# Substitutions in a minibinder directed at a DUF985 domain-containing protein

The target was a DUF985 domain-containing protein.

Target sequence: MGERPELAAVLDMQPHPEGGWYRETWRSPVEFTPSGYGDTRAAATSIHFLLLPGERSAPHTVRSDELWFWHRGGPLLLNIDGEEIVLGPDVEHGQLLQAVVPGGVSQAARPAGDEYVLVSCIVSPGFDFADFRLD

Starting binder sequence: RRRRRVPTREELRKYKEFLKERLRDLTRRYGLSKEQKEAFLEPANKYFAKTLRENGEDGSDEEFVLNAEDV

This is the structural model for those sequences.
């Protein structure tokens, strides 16, 4: 077997436990203790996230809101609490460039076709695995 | 504000086994180095430790510490 998939290596990404490949691009130096969290969080965090054909982001929830921003590749199917939306470039035919998954709502994702998908995901209050639950 | 239920120990075991299987598959397909496996496991081990402490248990319980050499 070879090294990481070429695109993941070029973008210096690591495999994500939930599926796909990621790299944290920013973590806010502003910190606070959000109501109900019981612990400190960054104000926000961002990652680049890559799904190759056949890969999935497994169904999961995060306590905080999560924004998905489509960047390149093929369309992405984003499932939000059982409803599927399409992120992608074809805004004139109903694809979206971004979407919000409200905190506590189940989400899952996969490429719509046989192309990779590259997005950013922003979590606010910032991501911590303490806020994560696999479904 | 949304209230999140703390996973049971059995739910954590299921998630642990899922992660081990995923890491084995990734290693088989892509030849991950020890360092890459450690990077995969670090957030998972933090999640386990924190969740155990939320349950009033020992956050350093070895059952929930995944090592790259064991996968």

All structures and effects on binding were computed rather than measured, and reflect how a predictive model judged the interface.

## 1. R4H

Binder R4 lay in the N-terminal loop of the starting design, the initial reference, which could not be placed reliably on the target. With R4H, the binder was predicted to be about as tight as the reference. Its placement remained uncertain, and the substitution was dropped.

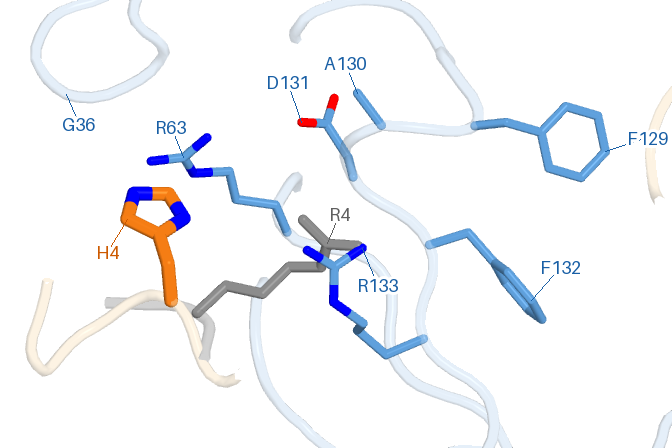
R4H near target R63 and F129–R133, with the old side chain gray, the new one orange and target residues blue. Each close-up shows one of several predicted models, with close polar atoms joined by dashes; the discussion ignores those that don't recur across predictions.

## 2. R4Y and R5D

Neither of these adjacent loop arginines had assignable contacts. The R4Y/R5D form was predicted to grip the target about as tightly as the reference. Reducing the loop's positive charge gave no defined binding mode, and the reference stood.

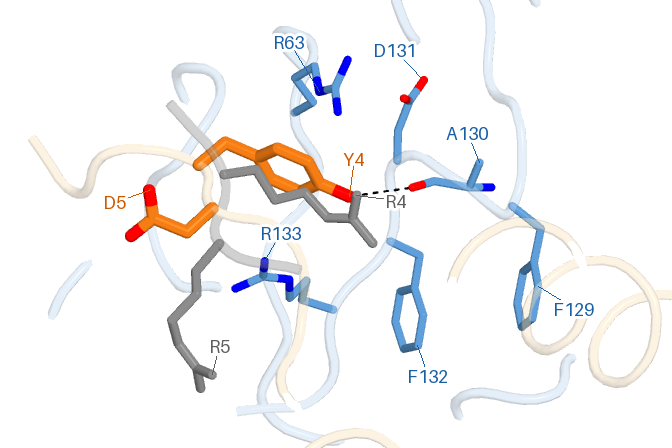
R4Y and R5D near target R63, D131, F132 and R133.

## 3. F18Y and F40Y

Binder F18 and F40 lay in helices 1 and 2, respectively, with no established partners. Replacing both with tyrosine produced looser predicted binding and was rejected. Without a dependable pose, the cost of the added hydroxyl groups could not be explained.

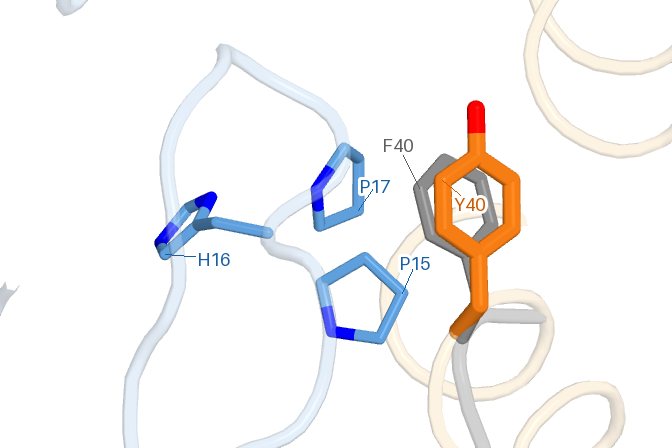
F40Y near target P15, H16 and P17.

## 4. R4W and Q36L

This variant altered binder R4 in the loop and Q36 in helix 2, both without defined contacts. Predicted binding was greatly enhanced, and the variant became the reference.

The binder now had a definite position, with W4 lying against target T61, V62, R63, D131, F132 and R133. L36 made no consistent contact. The broad indole ring plausibly anchored the loop across two target segments, where arginine would have faced like charges. The contacts pointed to W4, although the substitutions were not tested separately.

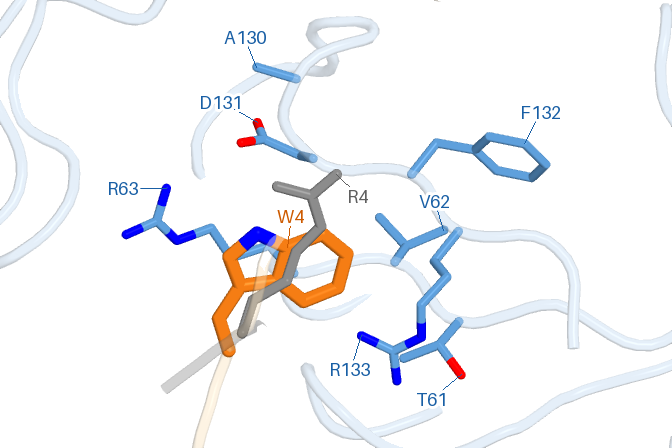
R4W among target T61–R63 and A130–R133.

## 5. W4R and P43I

Binder W4, which spanned those two segments, reverted to arginine, while P43, resting on target F129 from helix 2, became isoleucine. This yielded a binder expected to grip far less firmly, and it was discarded. The pose became unreliable again despite the presence of L36, consistent with an anchoring role for tryptophan, though P43I may have contributed.

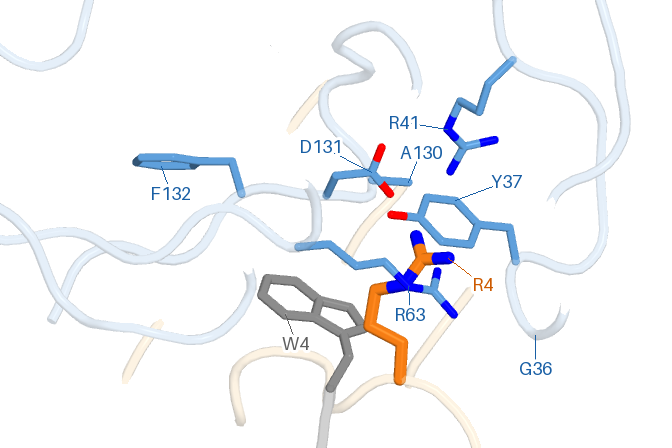
W4R, with the variant superimposed on the earlier pose, near target R41, R63, D131 and F132.

## 6. R5D and P43M

Binder R5 lay against target R133, forming a backbone hydrogen bond but bringing like charges together, while binder P43 touched target F129. Following R5D and P43M, predicted binding was about as tight as before, so the reference was kept.

D5 preserved the hydrogen bond but lost the packing, and M43 reached target P17 as well as F129. Binder R1 gained a salt bridge to target D65, and binder R2 engaged target G103 and G104. Why these additions brought no net benefit was unclear.

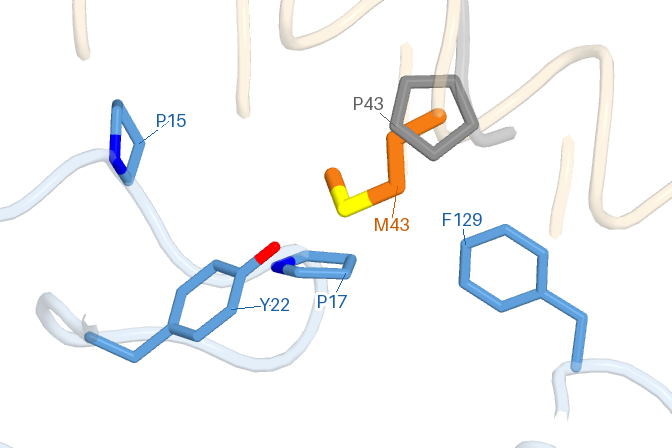
P43M beside target P15, P17, Y22 and F129.

## 7. F18L and Y47F

Binder F18 contacted target E18, A58 and L134. In helix 2, binder Y47 covered target F129 and F132 and hydrogen-bonded to the latter's backbone. With F18L and Y47F, the result was a looser binder in the prediction, and it was set aside.

L18 retained only target L134, while F47, lacking the hydroxyl, merely grazed target A130. The binder shifted, separating its W4 from target F132 and breaking the hydrogen bond between its R5 and target R133. Either smaller side chain could have unsettled the pose.

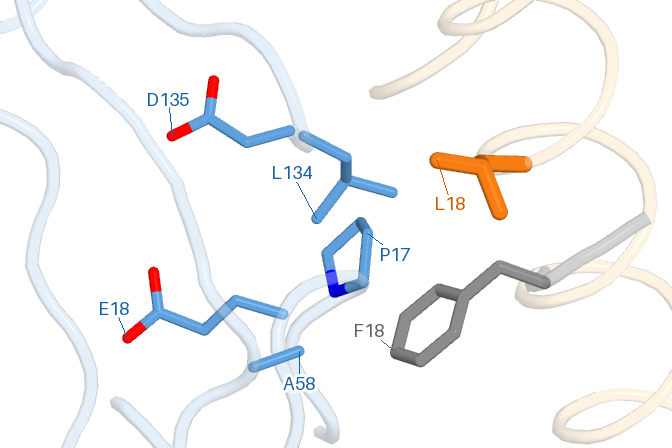
F18L near target E18, A58 and L134.

## 8. L26F

Binder L26, in helix 1, sat against target P15 and W21. The L26F form was modelled as gripping less tightly and was not retained. It could no longer be positioned with confidence, suggesting that this site accommodated a branched aliphatic side chain better than a larger, rigid ring.

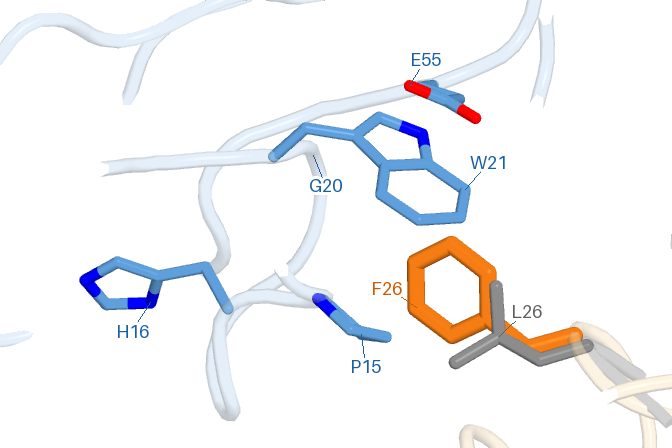
L26F near target P15, W21 and E55.

## 9. F40W and P43L

Binder F40 touched target P15 and P17, and binder P43 touched target F129. Relative to the reference, F40W with P43L produced looser computed binding, and neither was kept. W40 added target H16 to the existing partners, and L43 stayed on target F129. The contacts did not explain the decline.

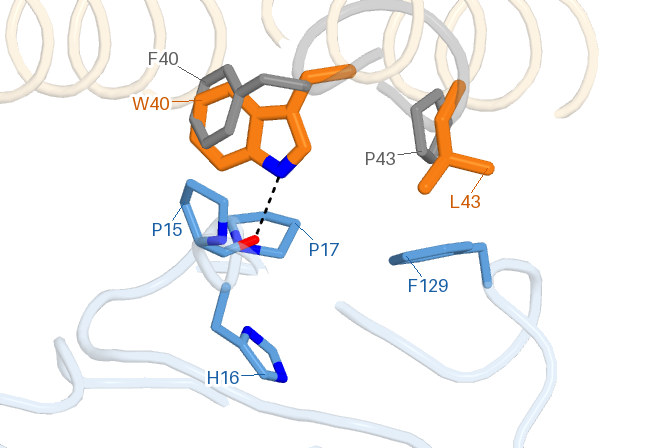
F40W and P43L beside target P15–P17 and F129.

## 10. R5F and R22L

Binder R5 adjoined target R133, while binder R22, in helix 1, hydrogen-bonded to the backbone of target H16 and G20 and lay against G19. In the R5F/R22L mutant, predicted binding was sharply diminished, and the reference stood. No reliable pose remained. A leucine side chain cannot donate arginine's hydrogen bonds, a plausible cause, but the effect of R5F could not be separated.

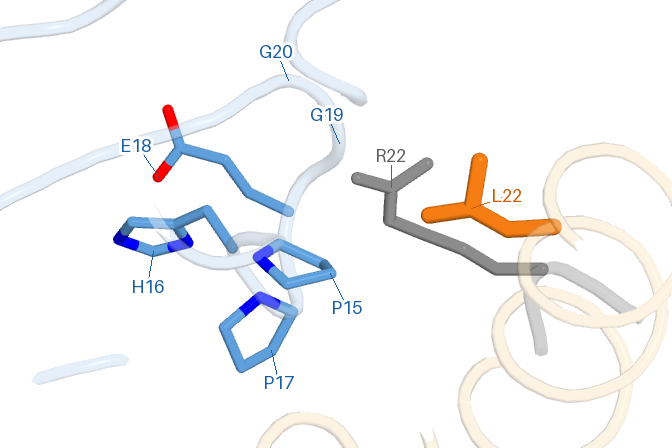
R22L alongside target P15–G20.

## 11. K14E and F18L

In helix 1, binder K14 hydrogen-bonded to the backbone of target D135, and binder F18 met target E18, A58 and L134. K14E with F18L yielded a binder predicted to hold much less firmly, which was rejected. Its placement was unresolved. Glutamate may have been repelled by the target's acidic C-terminus, and leucine may have covered too little surface. Both variants containing F18L fared poorly, but neither isolated it.

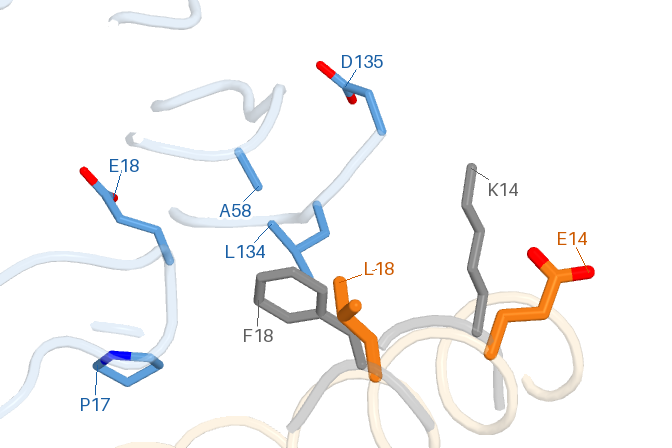
K14E and F18L near target E18, A58, L134 and D135.

## 12. E54Y

Binder E54, in helix 2, only brushed target A130. After E54Y, the binder was expected to bind about as tightly as the reference, which was retained. Y54 found no lasting partner, suggesting that a ring had little to cover at this edge of the interface.

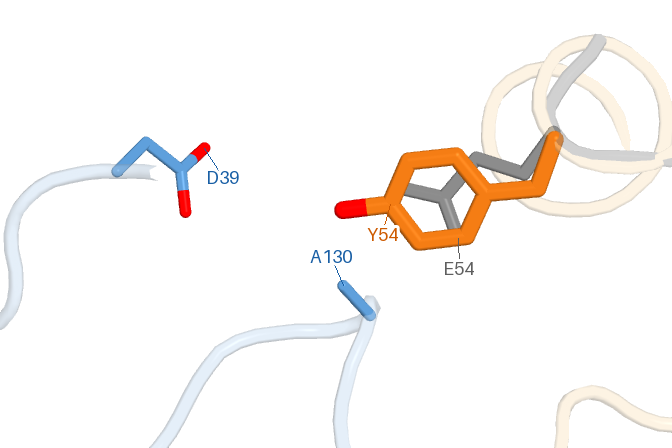
E54Y near target D39 and A130.

## 13. W4N and P43W

Binder W4 bridged target T61–R63 and D131–R133, and binder P43 met target F129. The W4N/P43W variant was computed to be a looser binder and was dropped.

N4 only skimmed target T61 and G104. W43 contacted target P17, F129 and F132, and binder E54 gained a salt bridge to target R133. These additions may have preserved a pose without making up for the missing indole at position 4.

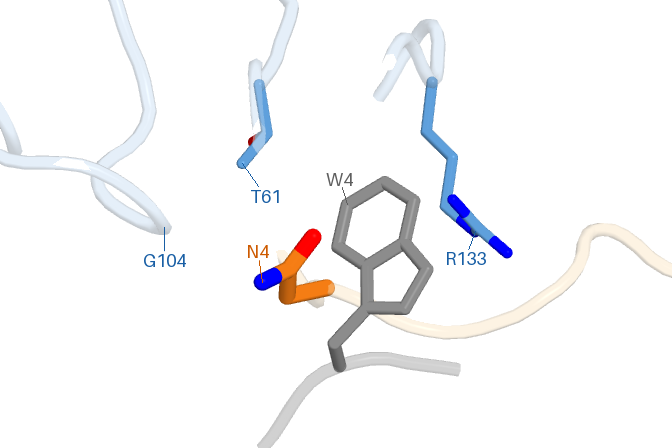
W4N, with the old binder superimposed on the new pose, near target T61, G104 and R133.

## 14. L19A and A44V

Binder L19, in helix 1, touched target P17, whereas binder A44, in helix 2, had no persistent partner. The L19A/A44V form was predicted to grip more tightly and became the reference.

A19 lost contact with target P17, but V44 took it up, as did binder R22. Binder A39 gained a backbone hydrogen bond to target Q14, and binder K50 reached target D128. Moving bulk from one helix to the other may have seated both better around the proline, though neither substitution could be credited alone.

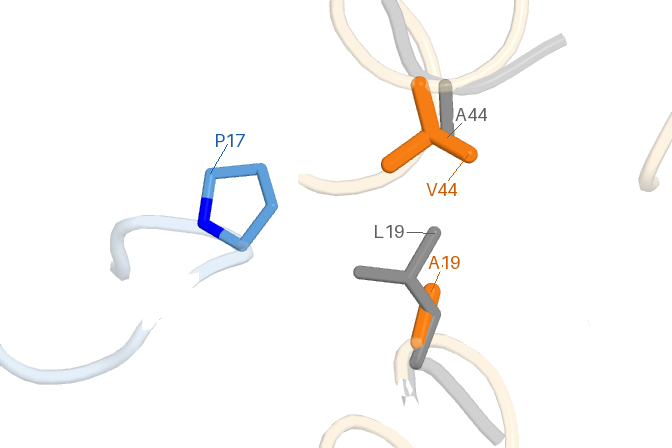
L19A and A44V around target P17.

## 15. P43V and Y47K

Binder P43 and Y47 shared target F129, and the tyrosine also contacted target F132 and hydrogen-bonded to its backbone. Together, P43V and Y47K produced tighter predicted binding, and both were carried forward.

V43 touched target P17 and F129. K47 lay along both target phenylalanines and formed a salt bridge with target E18. Binder E11 and L36 reached target R133 and Q14, respectively, binder K50 moved from target D128 to F129, and the A39 hydrogen bond disappeared. Lysine's methylene chain probably replaced some ring packing, while removing proline may have relaxed the helix. The tyrosine hydrogen bond was dispensable in this combination.

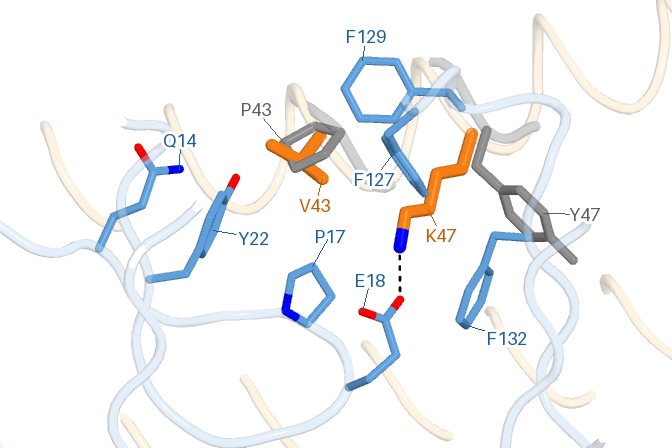
P43V and Y47K near target P17, E18, F129 and F132.

## 16. A19F

Binder A19 made no sustained contact with the target. In the A19F mutant, predicted binding was enhanced, and the substitution was kept.

F19 reached target P17, F132 and L134. Binder E11 formed a salt bridge with target R133, and binder Y15 contacted that arginine and hydrogen-bonded to the backbone of target L134, although binder F18 lost target E18. The gain belonged to this single substitution, probably because the ring filled a hydrophobic space that neither alanine nor the original leucine had spanned.

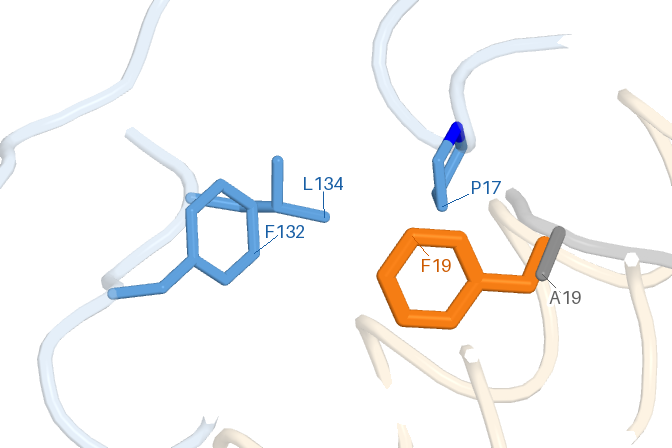
A19F among target P17, F132 and L134.

## The resulting design and the target's preferences

Variant 16 was the best overall, carrying R4W, L19F, Q36L, P43V, A44V and Y47K. It had a confidently modelled interface and was predicted to bind far better than the starting design.

Final binder sequence: RRRWRVPTREELRKYKEFFKERLRDLTRRYGLSKELKEAFLEVVNKKFAKTLRENGEDGSDEEFVLNAEDV

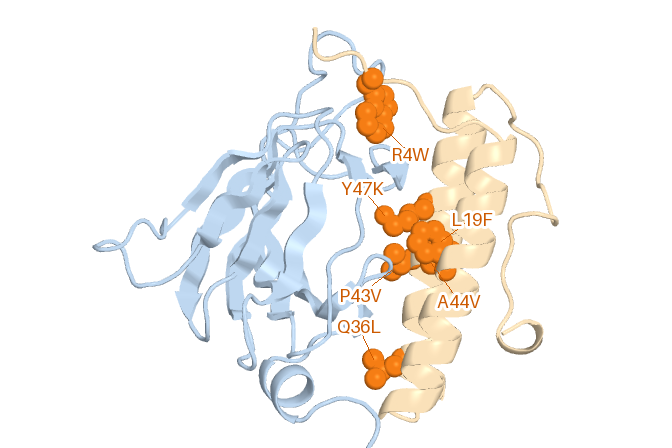
The final complex, with the target pale blue, the binder pale orange and side chains that differ from the start as orange spheres.

The predictions favored two aromatic anchors on the binder: tryptophan at position 4, across target T61–R63 and D131–R133, and phenylalanine at 19, between target P17, F132 and L134. Around target P17 and F129, they favored compact valines at binder positions 43 and 44 and a long lysine at 47, each introduced as part of a pair. That lysine kept its packing in the final model but not its salt bridge.

They also favored retaining binder L26 against target P15 and W21 and, on less direct evidence, F18, F40 and the hydrogen-bond donors K14 and R22. Binder R2, E11, K50 and E54 formed salt bridges with target D65, R133, D128 and R63, respectively, although the value of these pairs was not isolated.

The changes to avoid were a ring at binder position 26 and combinations that removed W4, shrank F18, enlarged F40, reversed the charge of K14 or stripped R22 of its hydrogen bonds. Extra bulk or extra contacts alone did not reliably improve predicted binding; side chains appeared to help where they fitted the space and linked neighboring parts of the target.